# Designing a nanobody against a transcription factor IIS-like protein

The target, a transcription factor IIS-like protein: MAAFWLGTIKNMIDVKVICDACDKEIITESIVIQEERFADGLINAFFVCSSCGKKHHLLYHDDKTKELQAKIQACDDIHQKAKKKALVRKLKARLDQINNRV

The starting nanobody, numbered sequentially like the target: QVQLVESGGGLVQAGDSLRLACAASGITSIIQTIGWFRQAPGKEREYIARINRDGSSTYYADSVKGRYTISRDNAKNTAYLQMNSLKPEDTANYYCAASDSKFAFPDEYAYDYWGQGTQVTVSS

Structure prediction before any mutation:
């Protein structure tokens, strides 16, 4: 579950190629996405610059978005198109809501 | 409102190259993500490439990786798909699509605006 979700995050977001703290190049293929959970249920997906240790925020998500992603992954693309469409729209809307307000 | 118009399709031989264009008009400032999809007759629509607003992040499906390059020219409000080493199995209607979200999943349901498509036919 967590490894699949983190791989999906890499495919959805922009990653800077130069660290803005130490000006060294970040090798995007070697990025390890980590998560930290806050008390209100918000989860920060981030990576750490291997040269200077600066934490680079990628996106916020929560347990509901993880649940939606799992349901989308489980959809049969042939027989559950309407269900998958609704789930993808819900996930997109929730991610937009979370990340436009933090 | 955003309108998208694809161009550049045609009939080519295997091994040839083509460059598709996706011209955007209307309220183009809301576009965050541009993607390309294709659909062969009788098959499901396939997500093949995506580019973010400033061009710094791209995605390619394994079926086209290494052969196709997505780019965009924001001054012209146009995205491009350079297709090299074309194969007969690349024959399809090609669609560009746009989303007002940075979270453009590799799924057609994450895209809000669509062109009408341009046909690419690759003969052996």
């Amino acid at each position: 579950m967590a490894a699949f979700w983190l791989g999906t995050i890499k495919n959805m977001i922009d990653v800077k190629v130069i660290c803005d703290a130490c000006d060294k190049e970040i090798i995007t293929e070697s990025i390890v996405i980590q998560e930290e959970r806050f008390a209100d249920g918000l989860i920060n997906a981030f990576f750490v610059c291997s040269s200077c240790g600066k934490k680079h925020h990628l996106l916020y998500h929560d347990d509901k978005t993880k649940e939606l992603q799992a349901k989308i992954q489980a959809c049969d693309d042939i027989h559950q198109k309407a269900k998958k469409k609704a789930l993808v729209r819900k996930l997109k809307a929730r991610l937009d809501q979370i990340n436009n307000r933090v | 409102q955003v309108q998208l118009v694809e161009s550049g399709g045609g009939l080519v031989q295997a091994g040839d190259s083509l460059r598709l264009a996706c011209a955007a008009s209307g309220i183009t400032s809301i576009i965050q993500t541009i993607g390309w999809f294709r659909q062969a007759p009788g098959k499901e629509r396939e997500y093949i490439a995506r580019i973010n607003r400033d061009g710094s992040s791209t995605y390619y499906a394994d079926s086209v990786k290494g052969r196709y390059t997505i780019s965009r020219d924001n001054a012209k409000n146009t995205a491009y798909l350079q297709m090299n080493s074309l194969k007969p199995e690349d024959t399809a209607n090609y669609y560009c699509a746009a989303s007002d979200s940075k979270f453009a999943f590799p799924d057609e349901y994450a895209y809000d605006y669509w062109g009408q498509g341009t046909q690419v036919t690759v003969s052996s």

All structures and binding effects described here come from model predictions, not from experiments.

## CDR2 and the tip of CDR3

The first variant combined D54E and S56A in CDR2 with S101Y in CDR3, and the result was a large predicted loss. In the starting design, binder D54 sat near the like charge of target D14, which S56 only grazed, while S101 lay against target K92 and hydrogen-bonded to D96. The variant could not be docked reliably. Glutamate kept the unfavorable charge and tyrosine added considerable bulk, but no single change could be blamed. The starting design remained the incumbent.

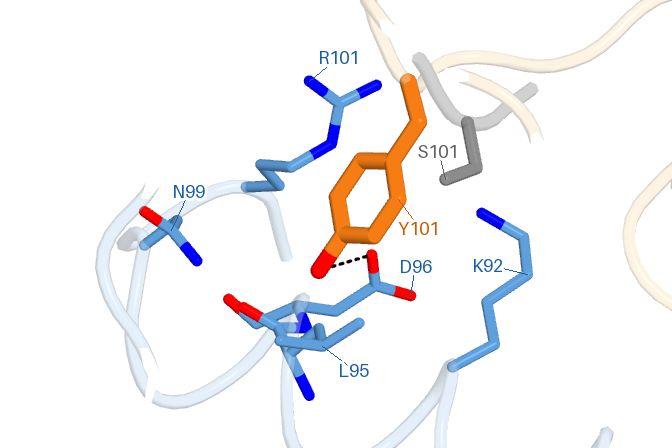
S101Y near target K92, L95, D96 and N99, with the old side chain in gray, the new one in orange and target residues in blue. These views use one predicted model apiece and draw its polar contacts as dashes; the description keeps to bonds found in a majority of the models.

Y59I in CDR2, together with P106L in CDR3, gave a predicted gain. Isoleucine rested on target N11 as tyrosine had, and leucine brushed target L91 where proline had made no steady contact. Meanwhile, binder R50 lost its hydrogen bond to the target's N11 backbone, and F105 came away from target K92. These contacts do not explain the gain, though removing proline may have freed the loop to settle differently. Both changes were carried forward.

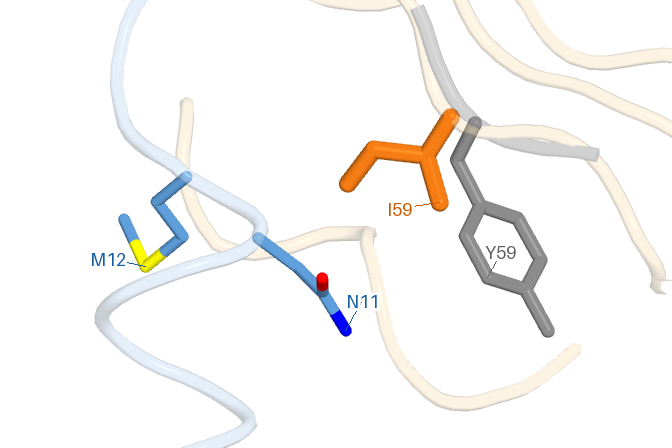
Y59I beside target N11 and M12.

Next came T58M in CDR2 with F103Y and F105I in CDR3, which were predicted to stabilize the complex. The pose shifted. Where threonine had skimmed target V15, M58 packed against K16 and formed a backbone-to-backbone hydrogen bond with it. Binder S56 paired likewise with target I18, and I59 moved from N11 onto I13 and V15, suggesting that CDR2 now ran alongside the target strand as in a β-sheet.

In CDR3, Y103 kept phenylalanine's contacts with target L95, D96 and N99 and also reached L59. Position 105 exchanged target T8 and M12 for L6 and K92. Credit could not be divided among the changes, and all three entered the incumbent.

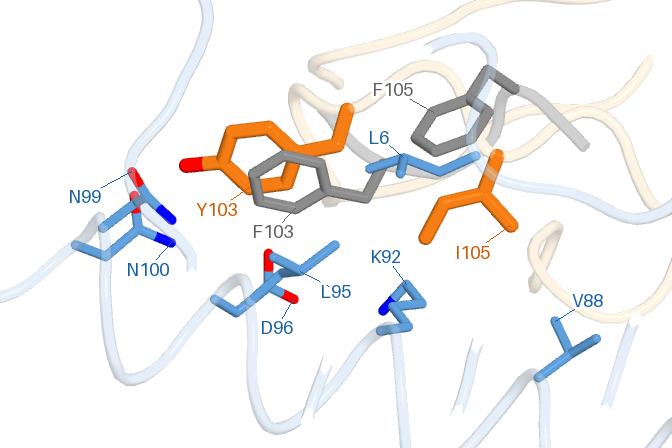
F103Y and F105I among target L6, K92, L95, D96 and N99, with the old binder laid onto the new pose.

## CDR3 along the helical face

Y103K alone was predicted to destabilize the complex severely. Tyrosine had covered target L59, L95, D96 and N99, whereas lysine left the binder without a dependable placement. A positive charge might seem suited to D96, but a thin, charged chain was probably a poor substitute for a broad ring over the leucines.

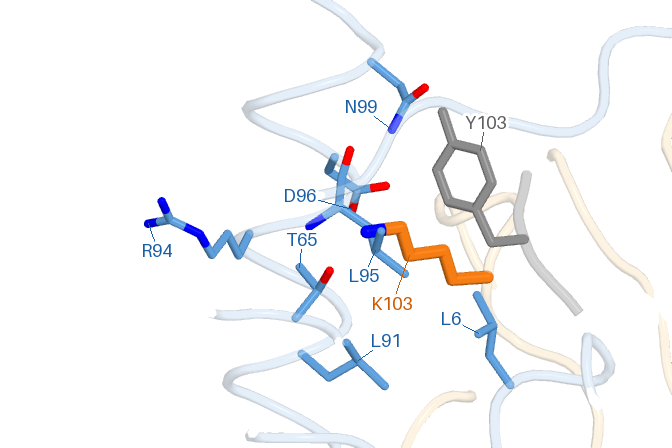
Y103K near target L95, D96 and N99, with the variant laid onto the earlier design's pose.

With Y109D, also in CDR3, predicted affinity was far lower. The tyrosine had packed on K84, K85 and V88 of the target helix while its backbone hydrogen-bonded to R89. With aspartate, no convincing binding mode emerged. Lysines have long hydrocarbon stalks beneath their charges, and covering those and the valine apparently mattered more than offering an opposite charge.

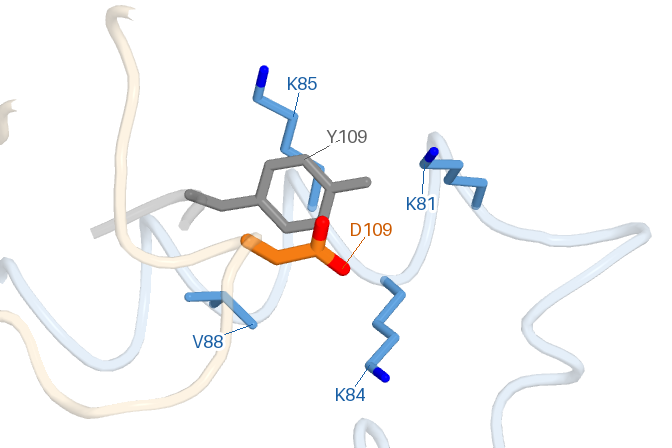
Y109D beside target K81, K84, K85 and V88.

S101N brought a large predicted loss. Serine had been resting against target K92, and the asparagine variant had no trustworthy pose from which to read new contacts. The cause was unclear, though a polar amide branching close to the backbone may fit poorly against the lysine's stalk.

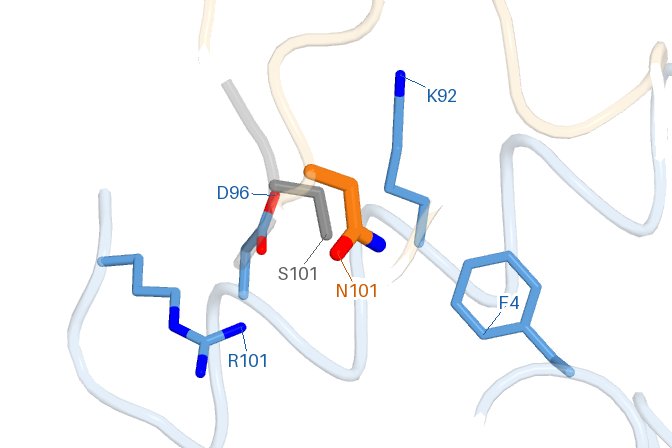
S101N near target F4, K92 and D96.

The CDR3 combination of Y103T, L106P and D107Y was predicted to be harmful. T103 retained target L95 and N99 but gave up L59 and D96. L106 had been packing on target I9 and I13, whereas proline met F4. Y107 traded aspartate's salt bridge with target K84 for a hydrogen bond to Q69 and packing on I72, K84 and V88. The pose shifted and CDR2 lost its backbone bonds to target K16 and I18, a cost the new contacts apparently did not repay.

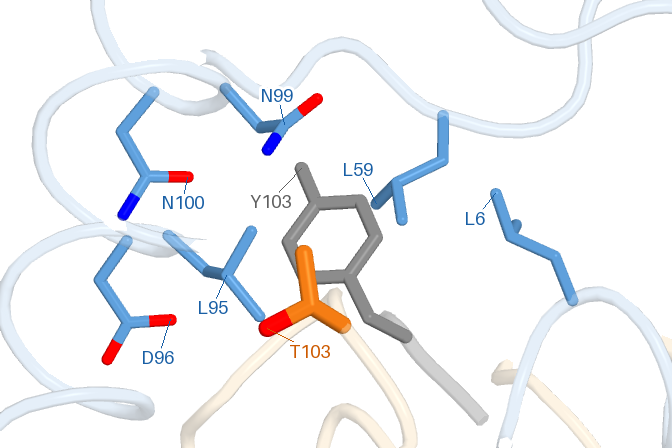
Y103T among target L59, L95, D96 and N99.

Y109W produced a steep drop in predicted affinity. Tyrosine's seat on target K84, K85 and V88 gave way to an uncertain arrangement of the whole complex. Since both tryptophan and aspartate fared badly, the site seemed to need a particular size and shape, beyond simply an aromatic ring.

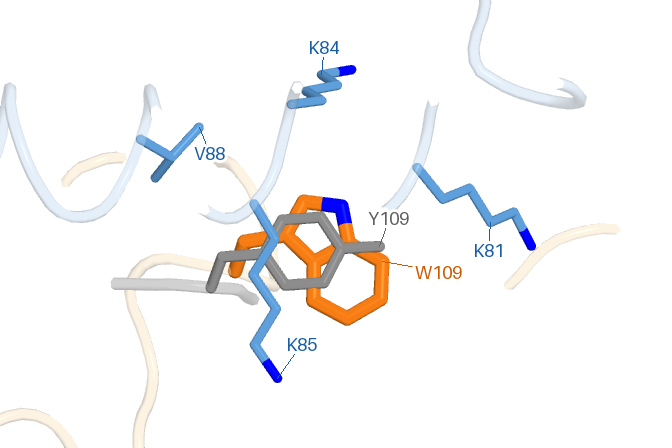
Y109W against target K81, K84, K85 and V88.

## The strand edge and the helix contacts

S56G and S57G in CDR2, made with Y109K, were predicted to be very harmful. S56 had supplied a backbone bond to target I18, and S57 had lightly touched K16 and V17. No reliable pose was found. Adjacent glycines could have made the strand pairing too floppy, while lysine replaced the ring on target K84, K85 and V88 with a like charge in an already positive patch. Either might have been enough.

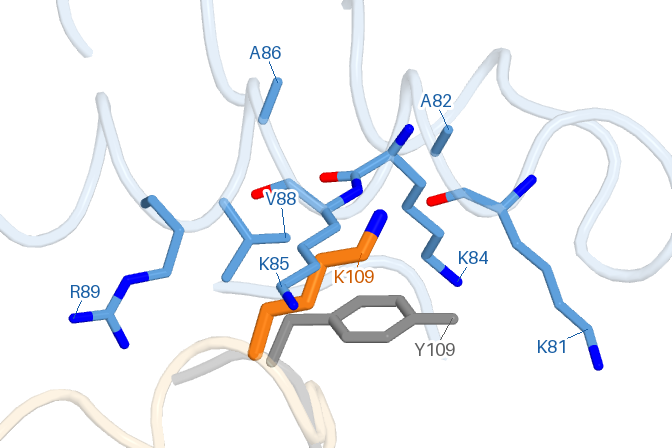
Y109K near target K84, K85, V88 and R89, with the variant laid onto the earlier design's pose.

A variant carrying S99Y, S101N and D107S in CDR3 had much lower predicted affinity. Binder S99 had been at the fringe of target K92, S101 had packed on it, and D107 had engaged K84 and V88. The new contacts could not be established. S101N had already caused a large predicted loss alone, so this said little about its companions.

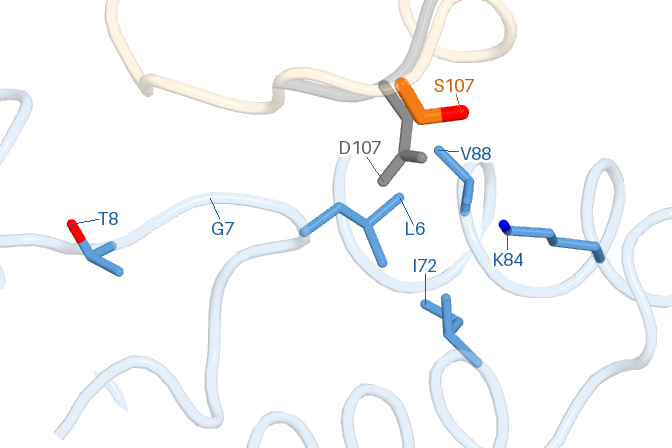
D107S near target T8, I72, K84 and V88.

Restoring two starting residues with M58T and Y103F was predicted to destabilize the complex greatly. T58 lost methionine's packing and backbone bond at target K16 and only grazed V15. F103 kept target L95, D96 and N99 but swapped L59 for M12. In the shifted pose, binder S56 bonded to target D14 instead of I18, I59 slid from I13 and V15 back to N11, and S99 hydrogen-bonded to K92.

Because I105 was still present, it evidently could not sustain the strand pairing without M58, Y103 or both.

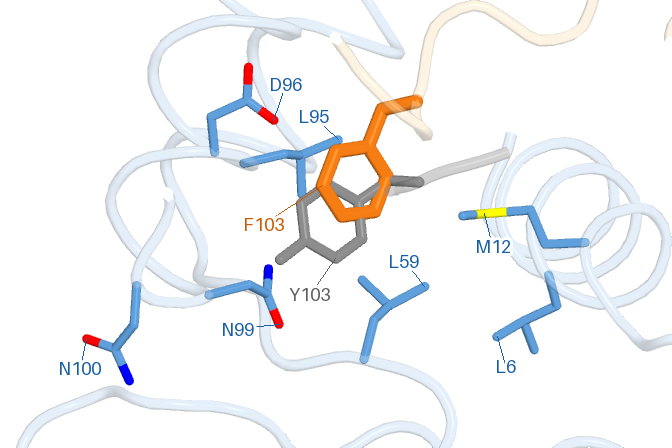
Y103F among target M12, L59, L95, D96 and N99.

I105L with Y109M led to a large predicted loss. Isoleucine had lain against target L6 and K92, and tyrosine against K84, K85 and V88, but their replacements yielded no credible docking. Both changes kept hydrophobic character, which suggests that shape mattered, although their effects could not be separated.

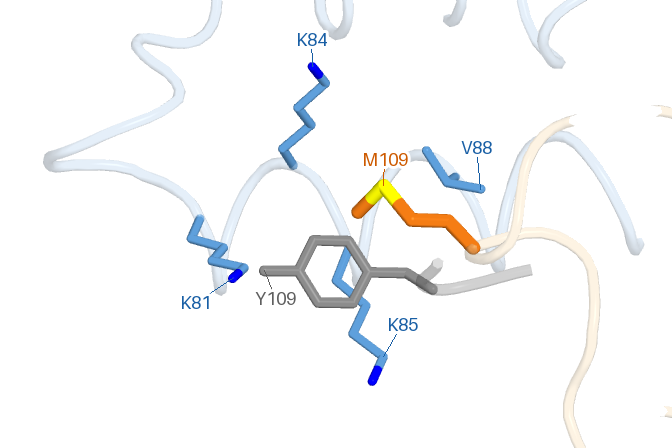
Y109M beside target K81, K84, K85 and V88.

## CDR3 between the target's loop and helix

D107S on its own was predicted to be strongly harmful. Serine still touched target V88 but could not keep the salt bridge to K84. The pose moved, bringing binder I105 onto target L95 while CDR2 lost its backbone bonds to K16 and I18. The tyrosine variant at 107 had lost the same bonds, so the aspartate probably helped hold the orientation that strand pairing required.

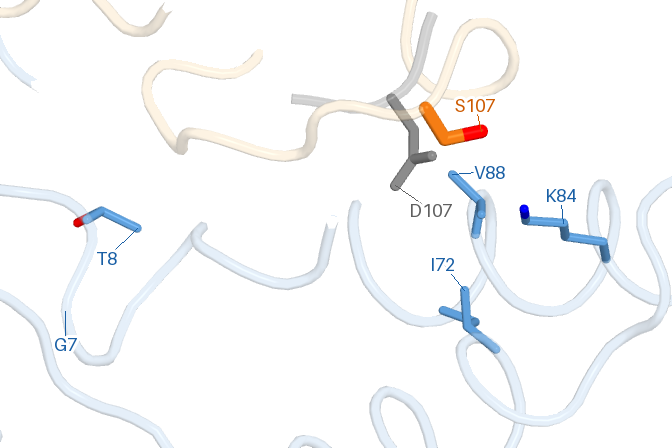
D107S among target G7, T8, K84 and V88.

Predicted affinity fell sharply with I59P in CDR2 plus S99F and L106W in CDR3. I59 had covered target I13 and V15, S99 had skirted K92, and L106 had packed on I9 and I13. The variant's placement was unresolved. Proline lacks a backbone NH and suits strands poorly, and the larger rings may have crowded the interface, but none was tested alone.

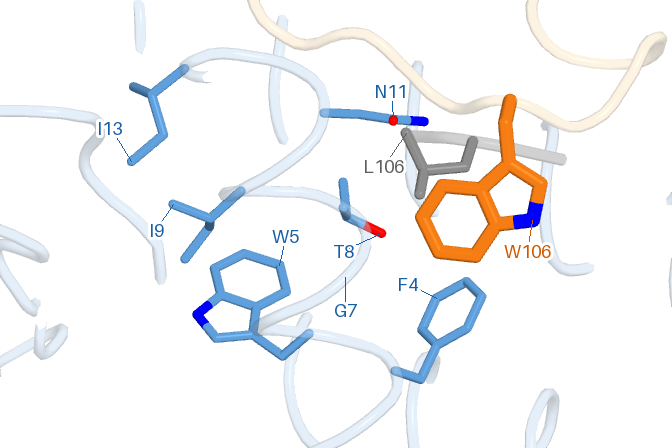
L106W near target W5, I9, N11 and I13.

I105T, L106I and D107H together gave a large predicted loss. T105 and I106 made no lasting target contact, abandoning L6 and K92, and I9 and I13, respectively. H107 packed on target I72 and V88 without the K84 salt bridge. In the altered pose, binder I59 met target N11 and the A110 backbone bonded to K92, but the CDR2 strand pairing disappeared, as in other variants lacking D107.

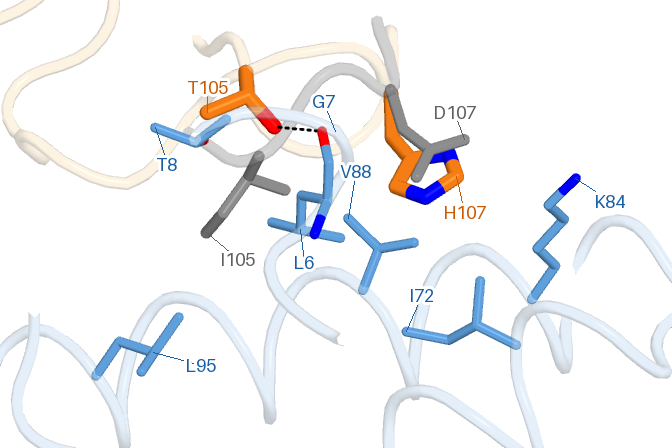
D107H and I105T near target L6, I72, K84, V88 and L95.

S101M was predicted to be helpful. Methionine packed on target K92, as serine had, while binder I105 gained contact with target L95 and Y103 let go of N99. Unlike asparagine or tyrosine, methionine is unbranched and flexible, so it may have followed the lysine's hydrocarbon stalk and let the loop settle against the helix. The change was kept.

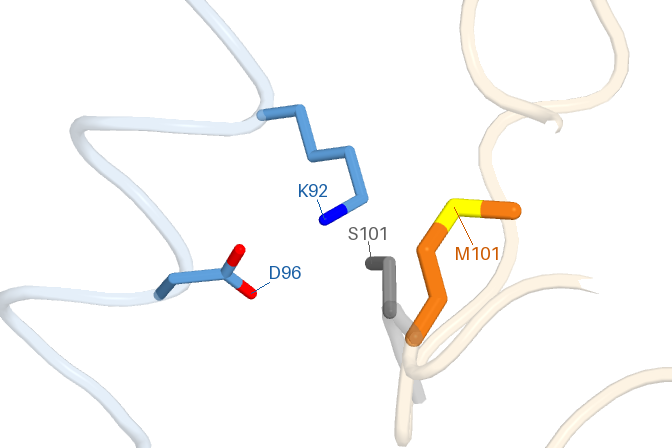
S101M beside target K92 and D96.

## The whole interface

The best design carried T58M, Y59I, S101M, F103Y, F105I and P106L. Its predicted affinity was far higher than at the start, and its interface was modelled with confidence.

Its sequence: QVQLVESGGGLVQAGDSLRLACAASGITSIIQTIGWFRQAPGKEREYIARINRDGSSMIYADSVKGRYTISRDNAKNTAYLQMNSLKPEDTANYYCAASDMKYAILDEYAYDYWGQGTQVTVSS

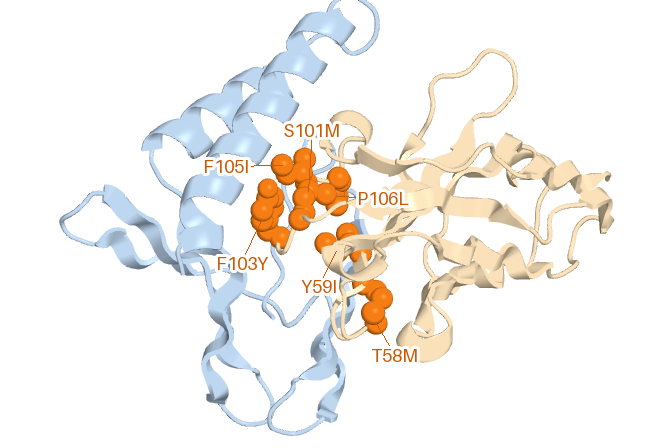
The final complex, with the target in pale blue, the binder in pale orange and side chains that differ from the start as orange spheres.

The predictions favor a binder that pairs with the target's strand while gripping its helix. Along the strand, the backbones of binder S56, M58, Y60 and D62 bonded to target I18, K16, D14 and M12, respectively. Strand-compatible, hydrophobic residues suited this edge, with M58 on target K16 and I59 over I13 and V15.

In CDR3, the predictions favor a flexible nonpolar chain at 101 against target K92, and tyrosine at 103, covering L59 and L95 and hydrogen-bonding to D96 and the K92 backbone. Aliphatic residues suited the next stretch, with I105 on target L6, L91, K92 and L95, and L106 on W5 and I13. The backbones of binder A104 and L106 also bonded to target L6.

The helix's positive charges were met by acids: binder E44 with target K81, D107 with K84, D100 with K92 and D112 with R89. Of these, only D107 was varied, and no replacement held up. Position 109, however, favored tyrosine lying across target K84, K85 and V88.

The predictions argue against lysine at 103, asparagine at 101, removing the acid at 107 or replacing Y109. Glycine and proline in the pairing stretch of CDR2 also look risky, though they appeared only alongside other changes.